# A nanobody against the glycine cleavage system H protein

The target is the bacterial glycine cleavage system H protein.

Target sequence: MPDLSGMRFSQSHEWVKTDGDSATVGITEYAQSQLGDVIYLELPNVGQTLEQGGKLGVIESVKAASDLYSPVAGQVSEVNQELKEHPEYVNQDPYGKGWIIKLAGVKDNSALFDAKAYDAFVQGQSGS

Starting nanobody, numbered sequentially rather than by an antibody scheme: QVQLVESGGGLVQAGGSLRLSCAASERNLIGLVMGWFRQAPGKEREFVAAIEWSSGSTDYADSVKGRFTISRDNNKNTISLQMNSLKPEDTAVYYCAAVFGFFRRDSEEVYNHWGQGTQVTVSS

Co-folded model of the target and the binder:
Amino acid sequence: MPDLSGMRFSQSHEWVKTDGDSATVGITEYAQSQLGDVIYLELPNVGQTLEQGGKLGVIESVKAASDLYSPVAGQVSEVNQELKEHPEYVNQDPYGKGWIIKLAGVKDNSALFDAKAYDAFVQGQSGS
Amino acid sequence: QVQLVESGGGLVQAGGSLRLSCAASERNLIGLVMGWFRQAPGKEREFVAAIEWSSGSTDYADSVKGRFTISRDNNKNTISLQMNSLKPEDTAVYYCAAVFGFFRRDSEEVYNHWGQGTQVTVSS
Repeated sequence: MPDLSGMRFSQSHEWVKTDGDSATVGITEYAQSQLGDVIYLELPNVGQTLEQGGKLGVIESVKAASDLYSPVAGQVSEVNQELKEHPEYVNQDPYGKGWIIKLAGVKDNSALFDAKAYDAFVQGQSGS
Repeated sequence: QVQLVESGGGLVQAGGSLRLSCAASERNLIGLVMGWFRQAPGKEREFVAAIEWSSGSTDYADSVKGRFTISRDNNKNTISLQMNSLKPEDTAVYYCAAVFGFFRRDSEEVYNHWGQGTQVTVSS
């Protein structure tokens, strides 16, 4: 199990890990398991400014397509180019090789779940 | 915690129209997918239509394509289902449903917020 300490999570199932004013963003293990086999991602442009909750791209699987939303505001500093040829990294290693974007100038990650709260949020969505 | 309230059901003649509405109580709609399911007496609940809130992307069951239109009203946090050319086979309790995140929109199992349902009856 990867170490999720220090990560934050959104209700739309993106994770963010911050390091100073930089951040890395991807989708959660739960999200990839529900999407099924990822076949394509539409990635943002490097230099693009994102608001918290702003659309960062699209993820497509054999079952469906979904918009992706940034859990934090910032400017796109890097996109994972390997996902163009290896979108399955999102399924295989969502918290590692499956990272999607990196952001700079990140200031605030309030209104996000920690891992325990995210787990409770996901479980509260099931079984009701 | 999302609360869903349906309205607009009723009795209508075959060939007629009805408009259903569903209001969501949630203030933060990022990642929200909302949809309609229906259940006729003695049948399993089936998918009707869904909309992803942020993009407006829609999906429809084959049995309703061209007759039903799902839409959203950003100002009122509501979705609507315009049902035209109604048939007796459309008679059912219609349920509004919601989930955060995107998965298989036509699978009731992924939706975890449900309204109480509204009856639509189409007389022949």

All structures and effects on binding described here are computed, not measured.

## Step 1: E52D + F102M + N112H

E52D + F102M + N112H leaves predicted affinity essentially unchanged. In the binder's CDR2, D52 gains a hydrogen bond to target Y69 but remains near the like charge of target D67. In CDR3, M102 keeps the phenylalanine's contacts with target L35 and S66 and adds H13, I27 and L68, while H112 loses a hydrogen bond to the backbone of target Q125. Gains and losses may cancel, and the starting design stays.

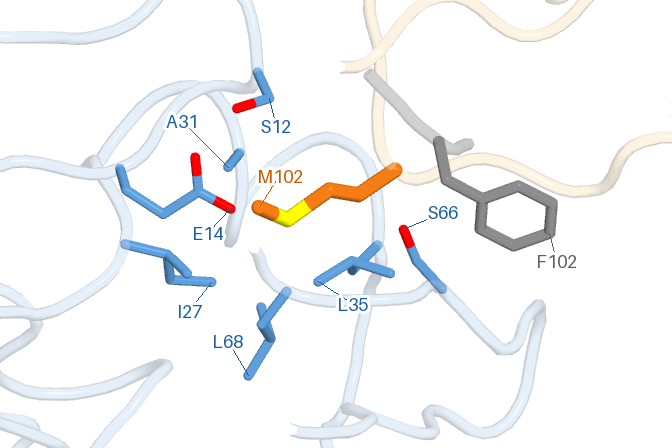
F102M near target I27, L35, S66 and L68, with the old side chain gray, the new one orange and target residues blue. Dashes in these pictures mark polar contacts in a single prediction; the text counts only contacts that most of the models share.

## Step 2: E52D + F100I + N112R

E52D + F100I + N112R is predicted to weaken binding. The variant has no reliable pose, so its contacts are unknown. In the starting design, F100 of CDR3 rests against target Q11 and F121, and its backbone hydrogen-bonds to target H13 and Q125. A branched isoleucine may replace that flat ring poorly, though the other mutations could contribute.

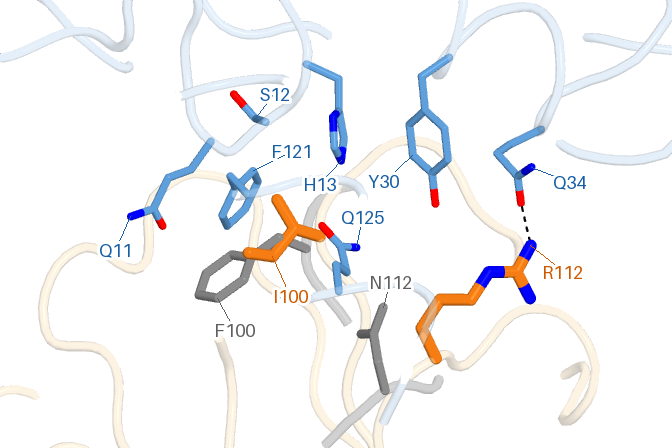
F100I and N112R with target Q11, H13, F121 and Q125.

## Step 3: E52D + F102M + F103G

With E52D + F102M + F103G, predicted affinity increases. Binder D52 again bonds to target Y69, and M102 lies against target A31, L35 and S66. Binder G103 gives up the ring's packing on target Y30 and Q34, a loss that does not explain the gain, although glycine may let CDR3 settle more comfortably. This becomes the best design so far.

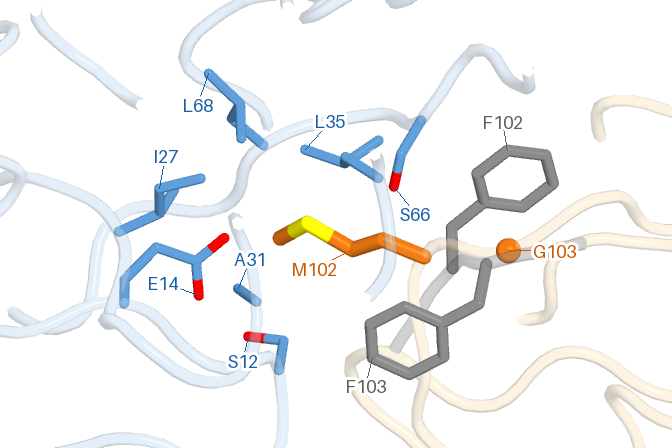
F102M and F103G with target A31, L35 and S66.

## Step 4: G31E + F100Y

G31E + F100Y is predicted to impair binding severely, and the variant cannot be placed with confidence. G31 in the binder's CDR1 only grazes target S12 and Y69, and there may be no room for glutamate. Tyrosine keeps the ring at binder position 100 but adds a hydroxyl that would need a polar partner if buried. Neither mutation is kept.

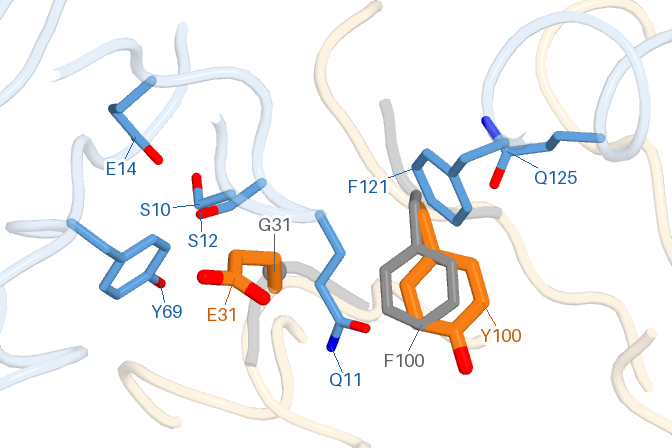
F100Y and G31E, laid onto the earlier pose, with target Q11, S12, Y69 and F121.

## Step 5: D52E + S54T + F100S

Predicted affinity decreases sharply with D52E + S54T + F100S. No dependable pose emerges. Serine is too small to reproduce the packing of binder F100 on target Q11 and F121, while both CDR2 mutations add bulk beside target Y69. Any of these could be responsible.

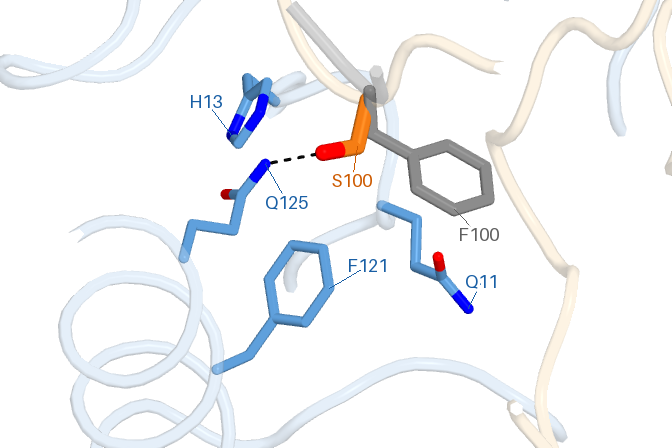
F100S with target Q11, H13, F121 and Q125.

## Step 6: L29H + S54F

L29H + S54F is computed to be strongly unfavorable, and the binding geometry becomes uncertain. Binder L29 makes only glancing contact with target Q11, whereas binder S54 sits directly against target Y69. Aromatic rings can stack well, but a phenylalanine may not fit in the space a serine occupies.

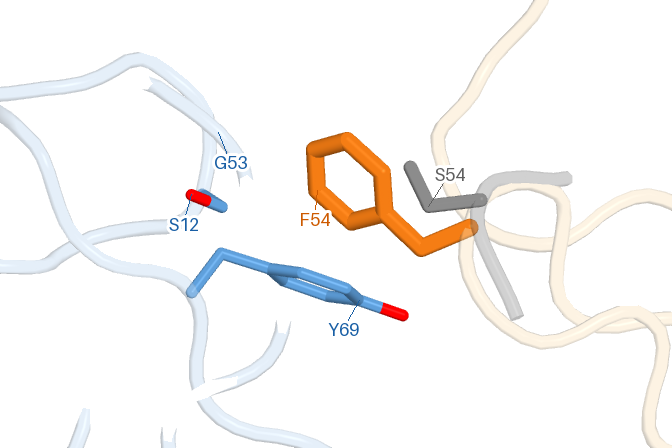
S54F, laid onto the earlier pose, with target S12, G53 and Y69.

## Step 7: S55T + V99F

S55T + V99F is expected to reduce affinity. T55 in the binder's CDR2 preserves the serine's hydrogen bond to target D67 and adds packing there. Binder V99 only brushes target Q125, and F99 finds no consistent partner. These contacts do not explain the decline; the larger ring might disturb the base of CDR3.

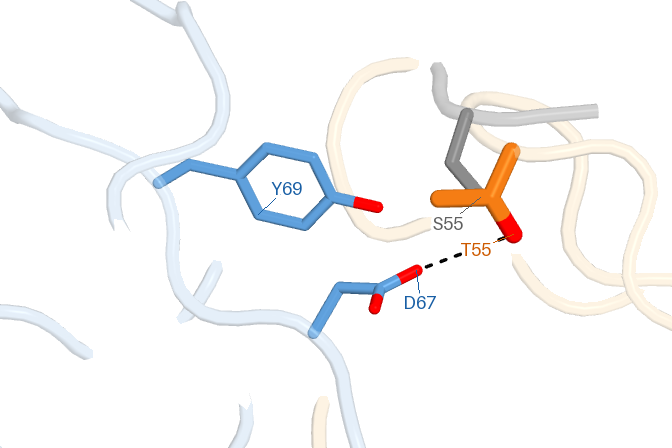
S55T with target D67 and Y69.

## Step 8: N28S + I30V + S54N

N28S + I30V + S54N is predicted to weaken binding greatly, leaving no trustworthy pose. In the best design so far, binder N28 and I30 both hydrogen-bond to target Q11, and I30 packs against target G53 and Y69. Shortening both side chains may loosen this CDR1 anchor, while asparagine at binder position 54 may crowd target Y69.

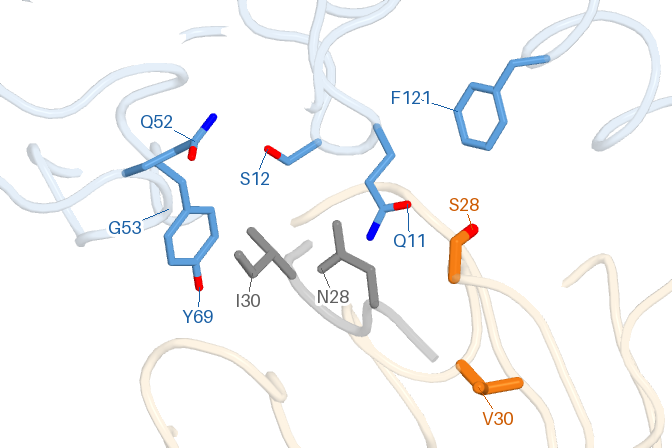
N28S and I30V, laid onto the earlier pose, with target Q11, G53 and Y69.

## Step 9: I30Y + V99A + M102F

A large decrease in predicted affinity follows I30Y + V99A + M102F. The complex is too uncertain to show new contacts. Tyrosine may be too large for the place binder I30 fills beside target G53 and Y69. The other mutations trim the base of CDR3 and return a rigid ring to the site by target L35, so the cause is unresolved.

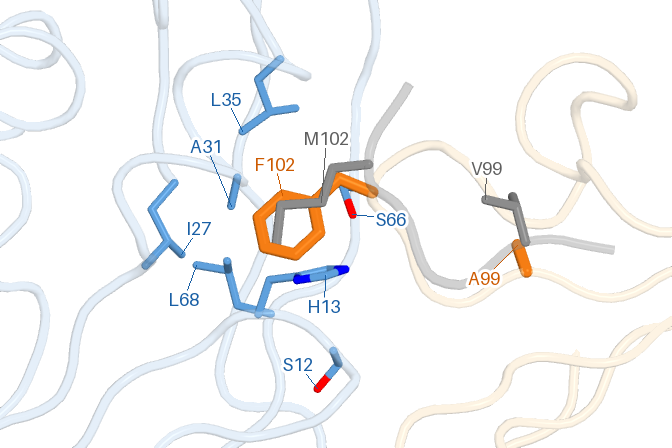
M102F and V99A with target A31, L35, S66 and L68.

## Step 10: I30L + R104A

I30L + R104A is predicted to strengthen binding. Binder L30 retains the isoleucine's contacts with target Q11, G53 and Y69. Binder A104 largely withdraws from target K63 and A64, which may relieve repulsion between the arginine and that lysine. Elsewhere, binder S55 gains packing on target D67 and a backbone hydrogen bond to target Y69, and binder M102 reaches target L68. Both mutations are carried forward.

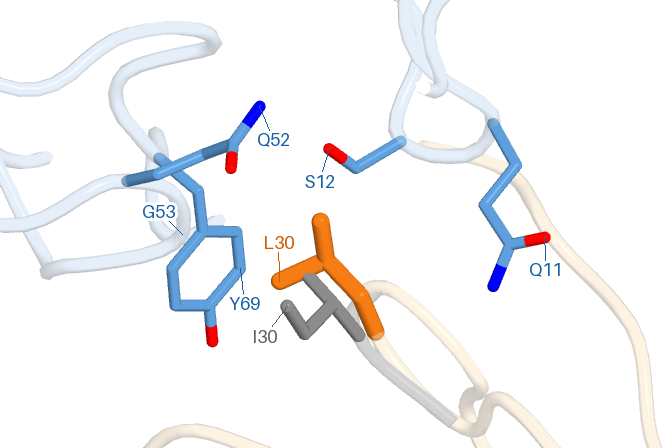
I30L with target Q11, G53 and Y69.

## Step 11: L30Y + F100N + G101W

L30Y + F100N + G101W is expected to reduce affinity drastically, and no clear binding mode remains. Tyrosine again replaces an aliphatic residue at binder position 30, while asparagine removes the ring beside target F121. Binder G101 lightly touches target H13 and Q34, where tryptophan would demand far more space.

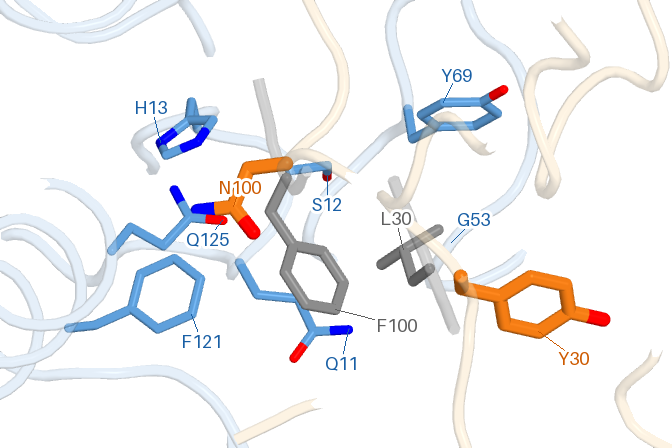
L30Y and F100N, laid onto the earlier pose, with target Q11, G53, Y69 and F121.

## Step 12: G31L + S55T + S57E

G31L + S55T + S57E is computed to be highly unfavorable, with no well-defined pose. S55T was compatible with a bound pose in step 7, which casts more suspicion on its companions. Leucine adds bulk near target S12 and Y69, and glutamate at binder position 57 could bring another negative charge toward target D67.

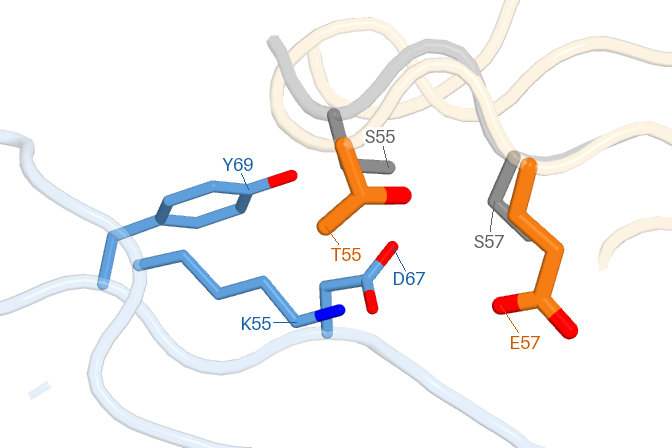
S55T and S57E, laid onto the earlier pose, with target K55, D67 and Y69.

## Step 13: N28D + F100M + A104K

With N28D + F100M + A104K, predicted affinity decreases steeply, and the nanobody's placement is unresolved. Aspartate removes the side-chain hydrogen-bond donor of binder N28 beside target Q11. Methionine lacks the flat face that binder F100 offers target F121, and lysine restores a positive charge near target K63. Their separate effects are unknown.

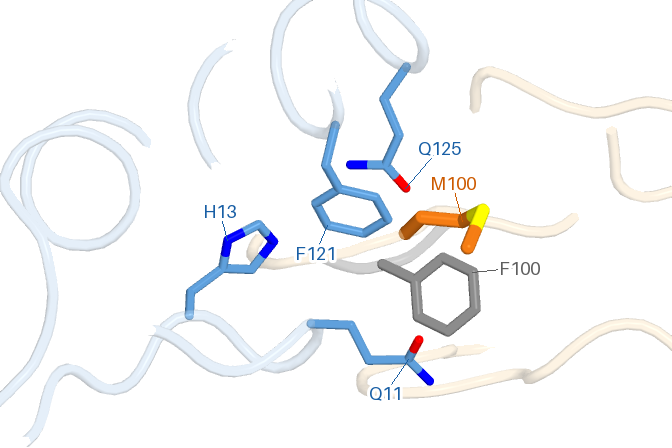
F100M, laid onto the earlier pose, with target Q11, H13, F121 and Q125.

## Step 14: N28D + D52E + M102F

N28D + D52E + M102F is predicted to impair binding. Binder D28 still hydrogen-bonds to target Q11 but no longer packs against it. Binder E52 adds packing on target Y69, while binder S55 loses its packing on target D67. Binder F102 picks up target H13 and I59 but loses I27 and the backbone hydrogen bond to Q34. Flexible methionine may suit this pocket better, though the step does not isolate it.

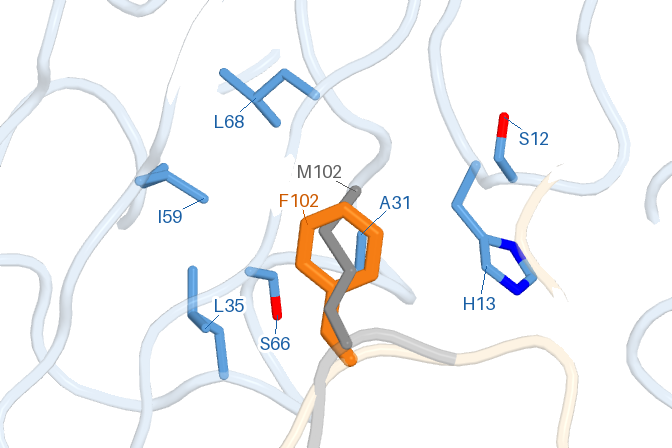
M102F with target H13, A31, L35, I59, S66 and L68.

## Step 15: S54G + N112H + H113Q

S54G + N112H + H113Q is expected to enhance affinity. Binder G54 makes only faint contact with target Y69. Binder H112 this time keeps the hydrogen bond to the backbone of target Q125, and adds packing on S126 while losing a bond to S128. Binder Q113 turns a marginal contact into a hydrogen bond to the backbone of target Q125, and framework residue Q1 bonds to the backbone of target G124. A closer fit to this helix plausibly helps, and all three mutations join the best design so far.

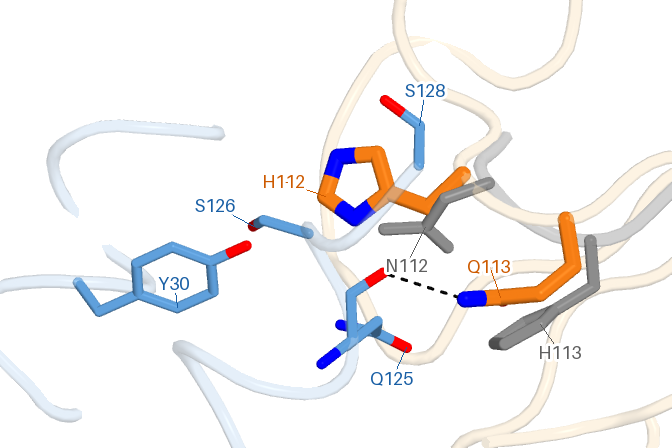
N112H and H113Q with target Q125, S126 and S128.

## Step 16: G31T + G54W + F100N

G31T + G54W + F100N is predicted to weaken binding dramatically. The model finds no convincing pose. Two binder glycines, beside target S12 and Y69, acquire side chains that may clash or restrict the loops, and binder position 100 loses its aromatic surface.

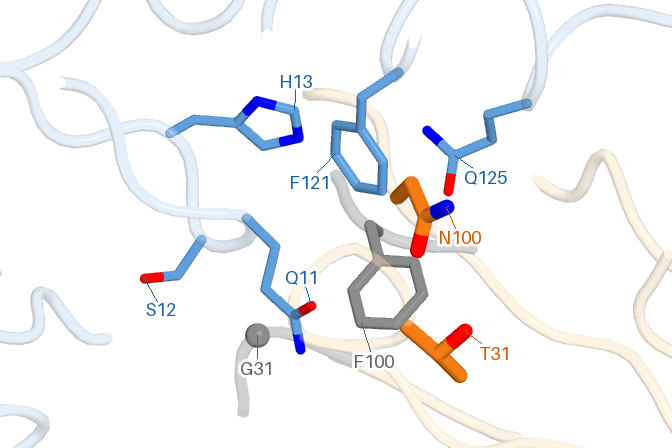
F100N and G31T, laid onto the earlier pose, with target Q11, S12, F121 and Q125.

## Step 17: F100Q + M102K

Predicted affinity decreases with F100Q + M102K. Binder Q100 keeps the backbone hydrogen bonds to target H13 and Q125 but loses the ring's packing. Binder K102 retains most of the methionine's contacts, forms a salt bridge with target E14 and bonds to the backbones of target S12 and D67. Binder L30 gains contact with target S12, yet it and N28 lose their backbone bonds to target Q11, and binder Q1 releases target G124. The new polar contacts apparently cannot repay these losses and the likely cost of burying a charge.

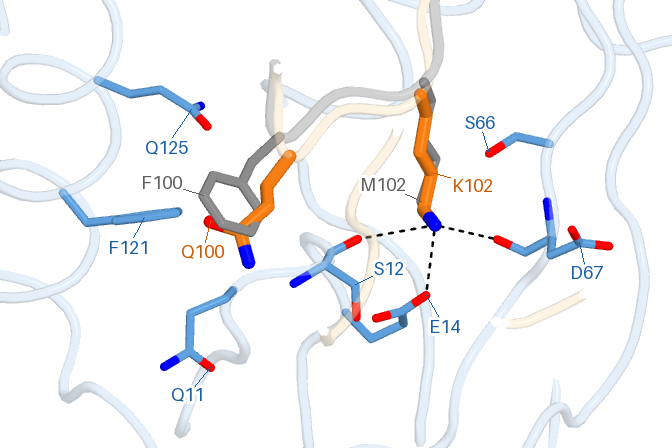
M102K and F100Q with target Q11, S12, E14, D67 and F121.

## Step 18: G31M + G54P + S55R

G31M + G54P + S55R is computed to be very unfavorable, and the pose cannot be established. Arginine could in principle pair with target D67, but it replaces a small serine that already bonds to target D67 and Y69. Proline constrains the CDR2 backbone, and methionine may crowd target S12.

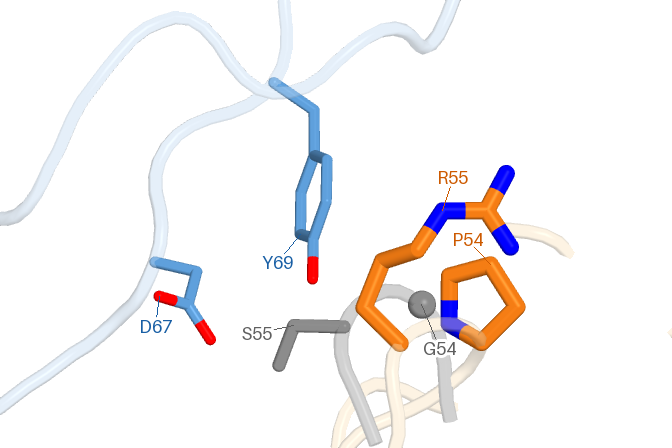
S55R and G54P, laid onto the earlier pose, with target D67 and Y69.

## The final design

The best design overall comes from step 15 and carries I30L + E52D + S54G + F102M + F103G + R104A + N112H + H113Q. Its predicted affinity is far higher than that of the starting nanobody, and its modelled interface is moderately confident.

Final sequence: QVQLVESGGGLVQAGGSLRLSCAASERNLLGLVMGWFRQAPGKEREFVAAIDWGSGSTDYADSVKGRFTISRDNNKNTISLQMNSLKPEDTAVYYCAAVFGMGARDSEEVYHQWGQGTQVTVSS

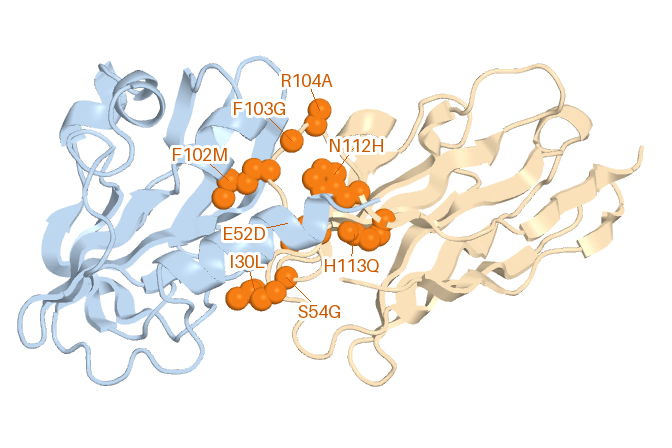
The final complex, with the target pale blue, the binder pale orange and side chains that differ from the start as orange spheres.

## What this target wants from a binder

The predictions favor two nonpolar anchors in CDR3: phenylalanine at position 100, against target Q11, F121 and Q125, and flexible methionine at 102, among target I27, A31, L35, S66 and L68. Every variant replacing F100 is predicted to bind less well. Small residues suffice at binder positions 103 and 104, while H112 and Q113 hydrogen-bond to the backbone of target Q125.

In CDR1, the predictions favor the neutral amide of N28 against target Q11, and leucine or isoleucine at position 30 against target G53 and Y69. In CDR2, they favor short polar side chains, with D52 bonding to target Y69 and S55 to target D67. Binder R105 forms a salt bridge with that same aspartate, which may offset the nearby charge of binder D52.

The predictions argue against any side chain tried in place of binder G31, tyrosine at 30, anything larger than serine at 54, and trading the CDR3 anchors for polar residues. Positive charge near target K63 and further negative charge near target D67 also look unpromising. Because every step combines mutations, each of these preferences is an inference from the overall pattern.